# Changing an antibody against Fur-regulated basic protein A

A lone phenylalanine sits among the lysines and arginines of a mostly helical site on our target, Fur-regulated basic protein A from Bacillaceae.

Target sequence: MFGKDKIKKKSIDEELIQKIHQLKIEKNRMSTLIKNSVDLNDGVYVDQECINGKYFFLLREARYRKVKGIH

The binder is an antibody Fv with heavy (HC) and light (LC) chains, each numbered sequentially. Residues without a chain label belong to the target.

Starting design: VH: DVQLQESGPGLVKPSQSLSLTCSVTGYSITSEYYWSWIRQFPGNKLEWMGYIEADGTTTFNPSLKSRFSITRDTSKNQFFLKLNSVTTEDTATYYCTRDPIGEPSSGFWGQGTSVTVSS VL: DIQLTQTTSSLSASLGDRVTISCRASQDVYLFLNWYQQKPDGTVKLLIYYADNLQSGVPSRFTASGSGRDYSLAISNLEQEDIATYFCQQMLYSPETFGGGTKLEIK

The predicted pose of the binder on its target:
């Protein structure tokens, strides 16, 4: 019983972790872009907030799944 | 701005129960987040005791077993700790906190309340 | 339980220095690691959440990095107000756990 549940949960967790790492890379890249640039339009700052929002949402989801032991 | 404030007795006799209140202003404890109790022993060691979530679900440190509980009064925006059968080893500074969960300014601590367990 | 080890328990430095405080977890905590500052009067303030994100209102001379099991907090241009004890915390696995702290003194 435990093996099947852990395999299924592990596969979902792995996909979530991969997405979190991808968003962290995008977040860091956007931060570097803004730091090294001048005269950026408002759309760039909106994009930054969207990336940050997705990143932190997935971090909260990952904590929830690990803490709650979702099966 | 979010603020947390601990209150309760500073002195409790061994074998009695410790009860503390965390009063929260600036945010509803039923909206989001994990609302925690953390204590600091003499010598600075920090121990997470447990939390209550916005939906009322509780999770406790196994080290506290059945001695510890967290309840709340959502109409007063307060959550409570109760620790039964205390000993001198429960002497600590008790903090209530909102756990950080990925928003700017998401994590907050109360100023702490000192509790001594002594005859 | 996840053990967090801060191998340096006490650190002495001069104003204007840069210091680095390390925290090693007994297993991967997947960036769910926070840094706190505790002043001598007992007040605690979040500095860094989720490994490297600066809490609002914290000076930019505080930075952090890490992944997996290894995390660090760096403080540049040390000021008198930085006299404190610094704790790491993991908050992914239950029970949540803290490092033993690193006390920073300024000469």
């Amino acid at each position: 019983m435990f093996g099947k549940d852990k395999i299924k949960k592990k596969s979902i967790d792995e996909e979530l972790i991969q997405k979190i790492h991808q968003l962290k890379i995008e977040k860091n890249r956007m931060s570097t872009l803004i730091k090294n640039s001048v005269d950026l339009n408002d759309g760039v700052y909106v994009d930054q907030e969207c990336i940050n929002g997705k990143y932190f949402f997935l971090l909260r989801e990952a904590r929830y799944r690990k803490v709650k032991g979702i099966h | 701005d979010v603020q947390l404030q601990e209150s309760g007795p500073g002195l409790v006799k061994p074998s009695q129960s410790l009860s503390l209140t965390c009063s929260v202003t600036g945010y509803s404890i039923t909206s989001e987040y994990y609302w925690s109790w953390i204590r600091q022993f003499p010598g600075n060691k920090l121990e997470w005791m447990g939390y209550i979530e916005a939906d009322g679900t509780t999770t406790f440190n196994p080290s506290l077993k059945s001695r510890f509980s967290i309840t709340r009064d959502t109409s007063k925006n307060q959550f409570f700790l109760k620790l039964n059968s205390v000993t001198t080893e429960d002497t600590a500074t008790y903090y209530c906190t909102r756990d950080p969960i990925g928003e700017p300014s998401s994590g907050f601590w109360g100023q702490g309340t000192s509790v001594t367990v002594s005859s | 339980d996840i053990q967090l080890t801060q191998t340096t328990s006490s650190l002495s430095a001069s104003l204007g220095d840069r210091v680095t405080i390390s925290c090693r977890a007994s297993q991967d905590v997947y960036l769910f690691l926070n840094w706190y500052q505790q002043k001598p009067d007992g007040t605690v303030k979040l500095l860094i959440y989720y490994a490297d994100n600066l809490q609002s209102g914290v000076p930019s001379r505080f930075t952090a990095s890490g992944s997996g099991r290894d995390y660090s907090l760096a403080i540049s241009n040390l000021e008198q107000e930085d006299i404190a004890t610094y704790f790491c915390q993991q908050m992914l696995y239950s029970p949540e756990t803290f490092g033993g702290g690193t006390k920073l003194e300024i000469k």

All structures and all verdicts on binding here come from computation, not measurement. Each variant is built from and compared with the incumbent, the best design so far.

## Arginine in place of HC Tyr34, lysine in place of LC Tyr49

What happens when tyrosines in CDR-H1 and the LC framework become positively charged?

Prediction: The variant ranks lower and is dropped. Neither design can be placed reliably on the target, so contacts offer no explanation. Adding positive charge against a basic protein may be costly.

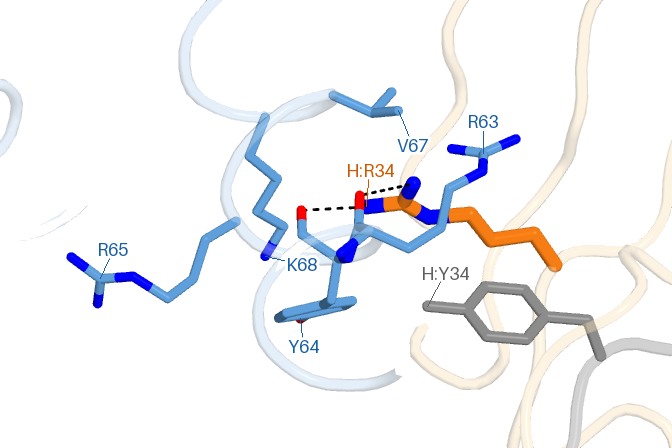
Arginine in place of HC Tyr34 with Arg63, Tyr64 and Lys68, showing the old side chain in gray, the new in orange and the target's residues in blue. Here and below, any dashes link polar atoms that lie close in one sampled model; some don't hold up in repeat predictions, and the text doesn't count them.

## Tryptophan in place of HC Tyr34, glutamate in place of LC Asp52

How does a larger ring in CDR-H1 fare with a longer acid in CDR-L2?

Prediction: The ranking hardly moves, and the incumbent stays. Both changes preserve chemical character, and the binding geometry remains uncertain.

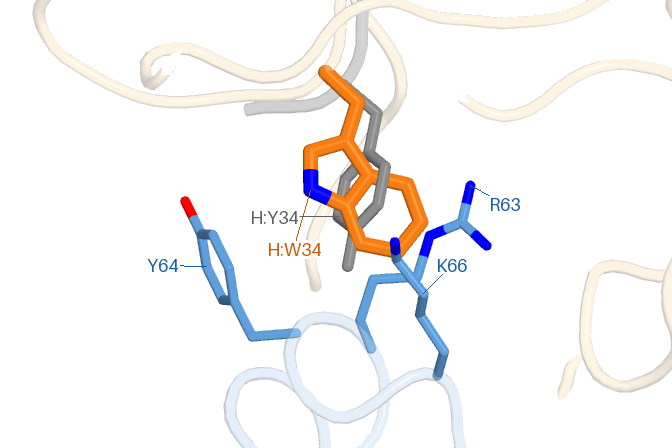
Tryptophan in place of HC Tyr34 with Arg63, Tyr64 and Lys66, the old binder overlaid on the new pose.

## Aspartate in place of HC Glu53, arginine in place of HC Glu103

What follows from shortening an acid in CDR-H2 and reversing a charge in CDR-H3?

Prediction: The calculation disfavors the pair, which is discarded. No dependable pose shows whether reach or charge is responsible.

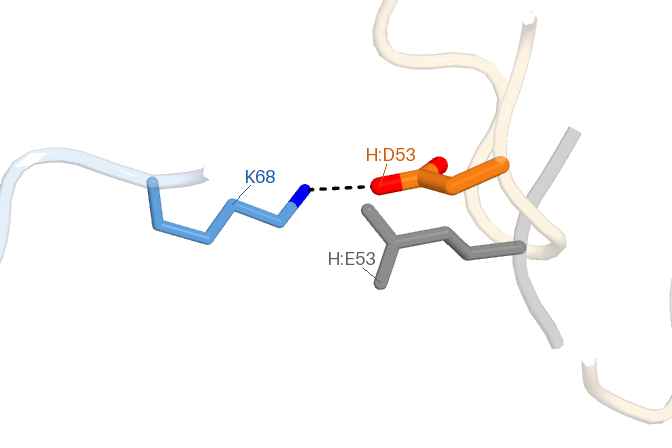
Aspartate in place of HC Glu53, drawn with Lys68.

## Tryptophan in place of HC Tyr51, phenylalanine in place of LC Asn53

What does more aromatic bulk do in CDR-H2 and CDR-L2?

Prediction: Predicted binding is weaker, so the incumbent stands. Both changes add greasy surface, but the placement is too doubtful to explain the loss.

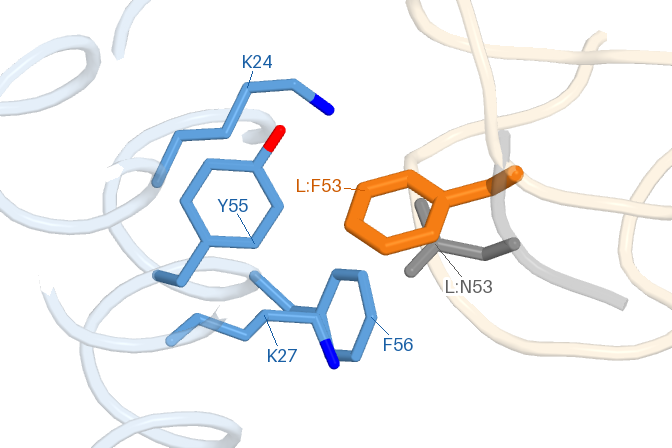
Phenylalanine in place of LC Asn53, with Lys24, Lys27, Tyr55 and Phe56.

## Threonine in place of HC Ile101, histidine in place of LC Tyr50

How do smaller, more polar side chains fare in CDR-H3 and CDR-L2?

Prediction: This variant ranks about level and is not kept. With the pose unresolved, a tie does not show that either original residue is dispensable.

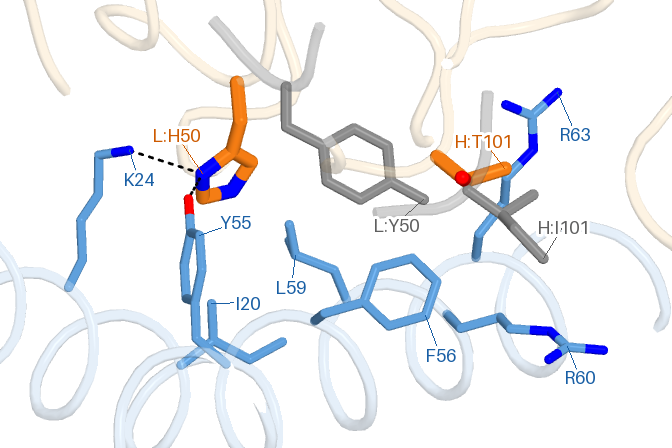
Threonine in place of HC Ile101 and histidine in place of LC Tyr50, with Phe56, Leu59, Arg60 and Arg63.

## Tryptophan in place of HC Gly102, glutamate in place of LC Met91

What comes of a large ring in CDR-H3 and an acid in CDR-L3?

Prediction: The result is a poorer predicted binder and is set aside. Losing glycine may restrict the loop, though there are no trustworthy contacts to test that idea.

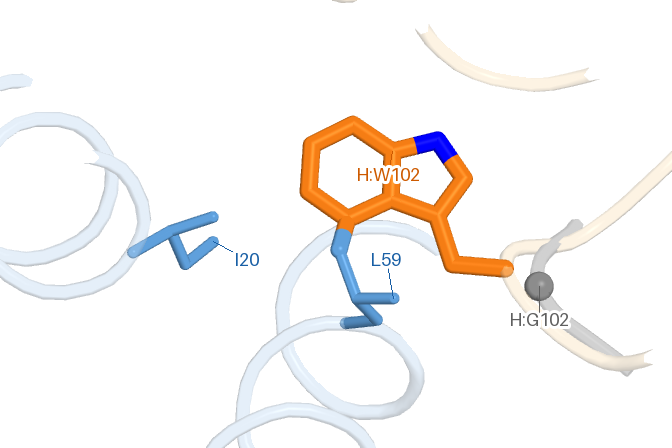
Tryptophan in place of HC Gly102 with Ile20 and Leu59, the old binder overlaid on the new pose.

## Serine in place of HC Tyr34

What if this CDR-H1 residue keeps a hydroxyl but loses its ring?

Prediction: The change is predicted to weaken binding and is rejected. Serine offers much less packing surface, a possible cause that the uncertain structures cannot confirm.

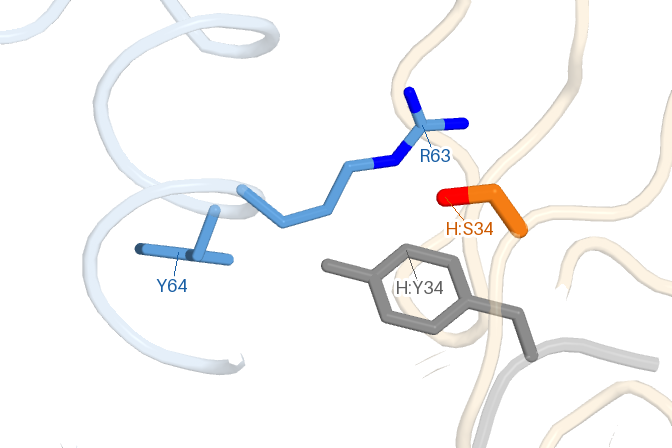
Serine in place of HC Tyr34, with Arg63 and Tyr64.

## Alanine in place of LC Tyr93

How does CDR-L3 respond when this side chain shrinks to a methyl group?

Prediction: The variant ranks lower, and the tyrosine stays. The larger side chain apparently contributes something, although its partner cannot be identified from these models.

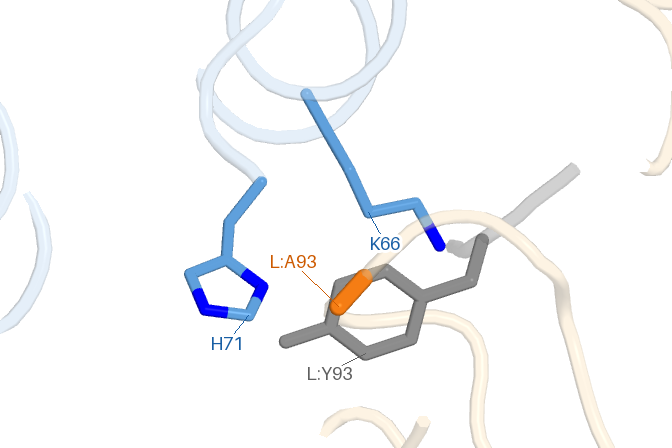
Alanine in place of LC Tyr93, with Lys66 and His71.

## Glutamate in place of LC Met91

What does this CDR-L3 acid do on its own?

Prediction: It is disfavored by the calculation, so methionine is retained. No reliable pose explains why, but negative charge alone is evidently no guarantee against a basic target.

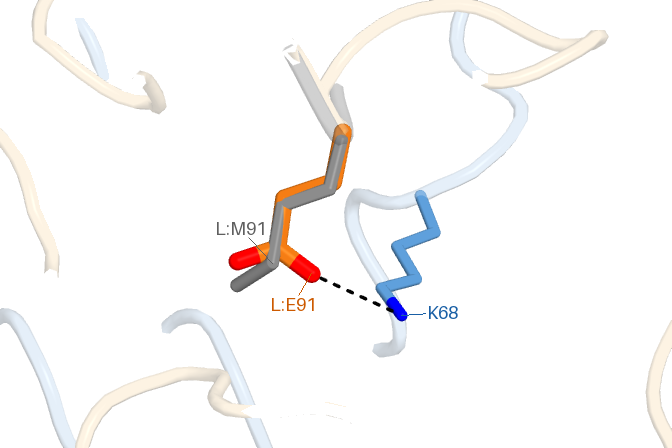
Glutamate in place of LC Met91 with Lys68, the old binder overlaid on the new pose.

## Tyrosine in place of LC Leu92

How does an aromatic ring compare with a branched chain in CDR-L3?

Prediction: Predicted binding is essentially unchanged, and leucine remains. Both can supply packing surface, but neither yields a convincing complex.

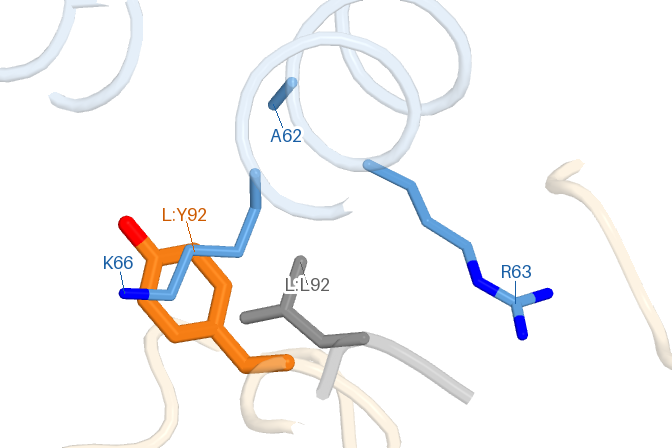
Tyrosine in place of LC Leu92, with Ala62, Arg63 and Lys66.

## Glutamine in place of HC Tyr34, valine in place of LC Tyr49

What happens when these CDR-H1 and framework rings give way to uncharged, nonaromatic residues?

Prediction: The variant ranks about the same and is not adopted. Its pose is also uncertain. The tie suggests that HC position 34 does not strictly need a ring in this background, unless the valine masks a loss.

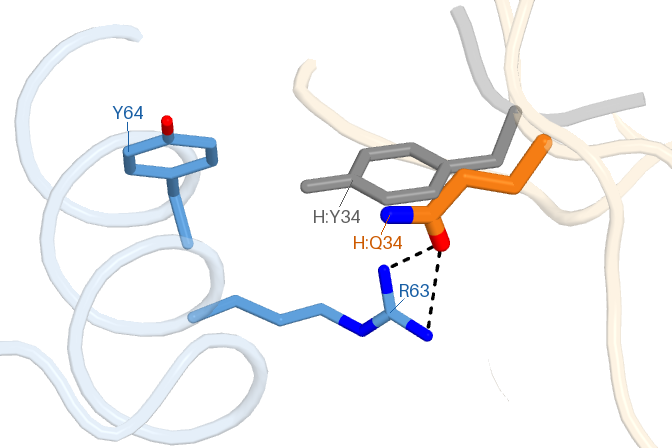
Glutamine in place of HC Tyr34, with Arg63 and Tyr64.

## Glutamine in place of HC Ile101, arginine in place of HC Glu103

How does CDR-H3 fare with a polar amide and a reversed charge?

Prediction: The variant ranks far higher and becomes the incumbent. A credible pose appears where there was none. HC Gln101 rests against Arg60 and hydrogen-bonds to it through its own backbone. HC Arg103 also lies against Arg60, despite their like charges.

That proximity would normally be costly, and isoleucine has the same backbone groups as glutamine, so the contacts do not fully explain the gain. The pair may reshape the loop. Neither change earns the credit alone, and the same arginine appeared earlier in a disfavored pair.

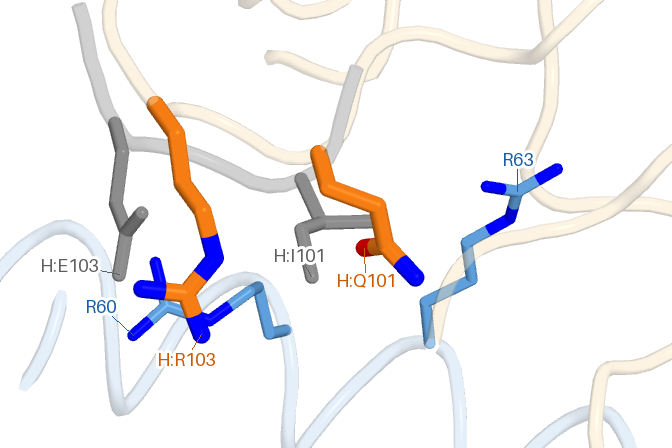
Glutamine in place of HC Ile101 and arginine in place of HC Glu103, with Arg60 and Arg63.

## Glutamate in place of LC Asn53

What does exchanging an amide for a longer acid do in CDR-L2?

Prediction: The change is predicted to strengthen binding and is carried forward. Asparagine hydrogen-bonds to Lys27 and lies against Phe56. Glutamate keeps the Phe56 contact and forms a salt bridge with Lys27. Pairing opposite charges probably accounts for the gain, which comes even though LC Tyr49 loses touch with Phe56.

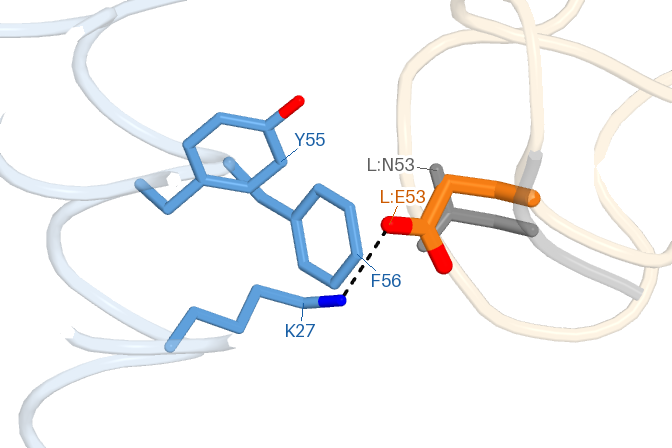
Glutamate in place of LC Asn53, with Lys27, Tyr55 and Phe56.

## Glutamate in place of HC Asp99, tyrosine in place of LC Phe32

What follows from lengthening an acid in CDR-H3 and adding a hydroxyl in CDR-L1?

Prediction: The calculation favors this variant, making it the incumbent. HC Glu99 preserves the aspartate's salt bridge with Arg63 but no longer packs against it. LC Tyr32 keeps the phenylalanine's contacts with Leu59 and Arg63, trades Ala62 for Ile12, and adds a hydrogen bond to the Leu59 backbone. The backbone of LC Leu92 also gains a hydrogen bond to Lys66.

The new hydrogen bonds plausibly help, but the two changes cannot be credited separately.

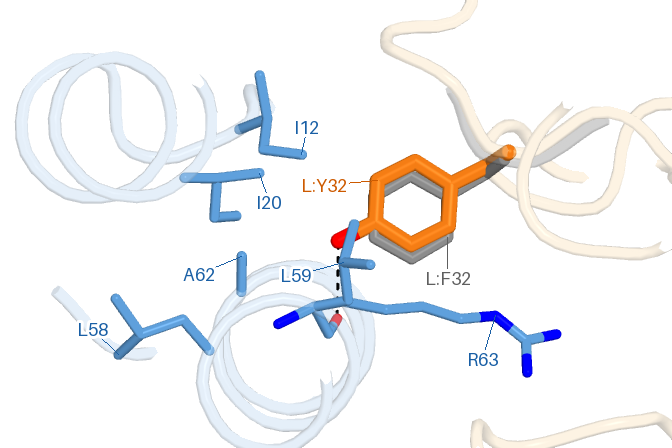
Tyrosine in place of LC Phe32, with Ile12, Leu59, Ala62 and Arg63.

## Tryptophan in place of HC Gln101, valine in place of LC Tyr32

What happens when a CDR-H3 side chain grows and a CDR-L1 side chain shrinks?

Prediction: Predicted binding is far weaker, and the incumbent holds. The pose becomes unreliable again. Valine lacks the ring that spans Ile12, Leu59 and Arg63, as well as the hydroxyl for bonding to the Leu59 backbone. Tryptophan may fit poorly where glutamine rests on Arg60. Either change, or both, could be responsible.

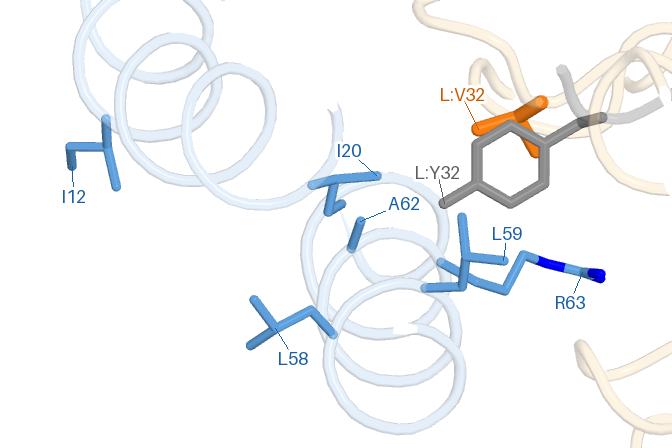
Valine in place of LC Tyr32, with Ile12, Leu59, Ala62 and Arg63.

## The best design and what the target wants

The overall best carries HC Glu99, HC Gln101, HC Arg103, LC Tyr32 and LC Glu53. It ranks far above the starting design, and its interface is predicted with confidence.

Final design: VH: DVQLQESGPGLVKPSQSLSLTCSVTGYSITSEYYWSWIRQFPGNKLEWMGYIEADGTTTFNPSLKSRFSITRDTSKNQFFLKLNSVTTEDTATYYCTREPQGRPSSGFWGQGTSVTVSS VL: DIQLTQTTSSLSASLGDRVTISCRASQDVYLYLNWYQQKPDGTVKLLIYYADELQSGVPSRFTASGSGRDYSLAISNLEQEDIATYFCQQMLYSPETFGGGTKLEIK

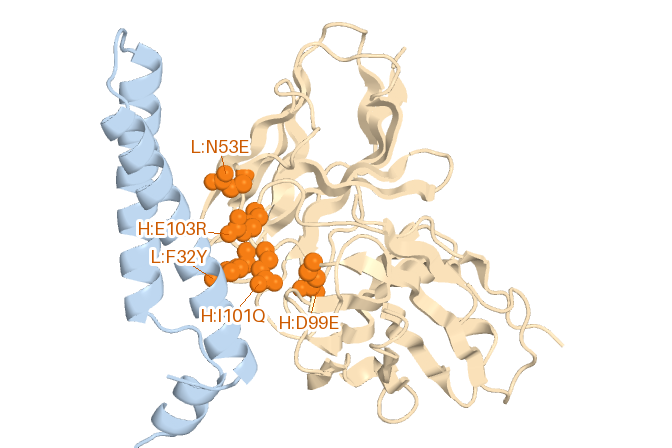
The whole final complex, with the target in pale blue, the binder in pale orange and side chains that differ from the start as orange spheres.

The predictions favor acids placed within reach of particular basic residues. HC Glu99 and LC Glu96 pair with Arg63. HC Glu53 and HC Asp55 pair with Lys68, which also hydrogen-bonds to HC Thr57. LC Asp52 meets Lys24, and LC Glu53 meets Lys27, the only gain traced to a single change.

Tyrosines suit the hydrophobic patches and the long stems of the basic side chains. LC Tyr30 covers Ile12 and Ile17, LC Tyr50 covers Phe56 and Leu59, HC Tyr34 lies on Arg63 and Val67, and LC Tyr93 lies on Lys66. LC Tyr32 combines packing with a hydrogen bond to the Leu59 backbone. The backbones of LC Met91 and LC Leu92 bond to Arg63 and Lys66, respectively. In CDR-H3, the calculation favors HC Gln101, beside Arg60, together with HC Arg103.

The predictions argue against serine at HC 34, alanine at LC 93 and glutamate at LC 91, though these were judged without a reliable pose. They argue most strongly against combining tryptophan at HC 101 with valine at LC 32.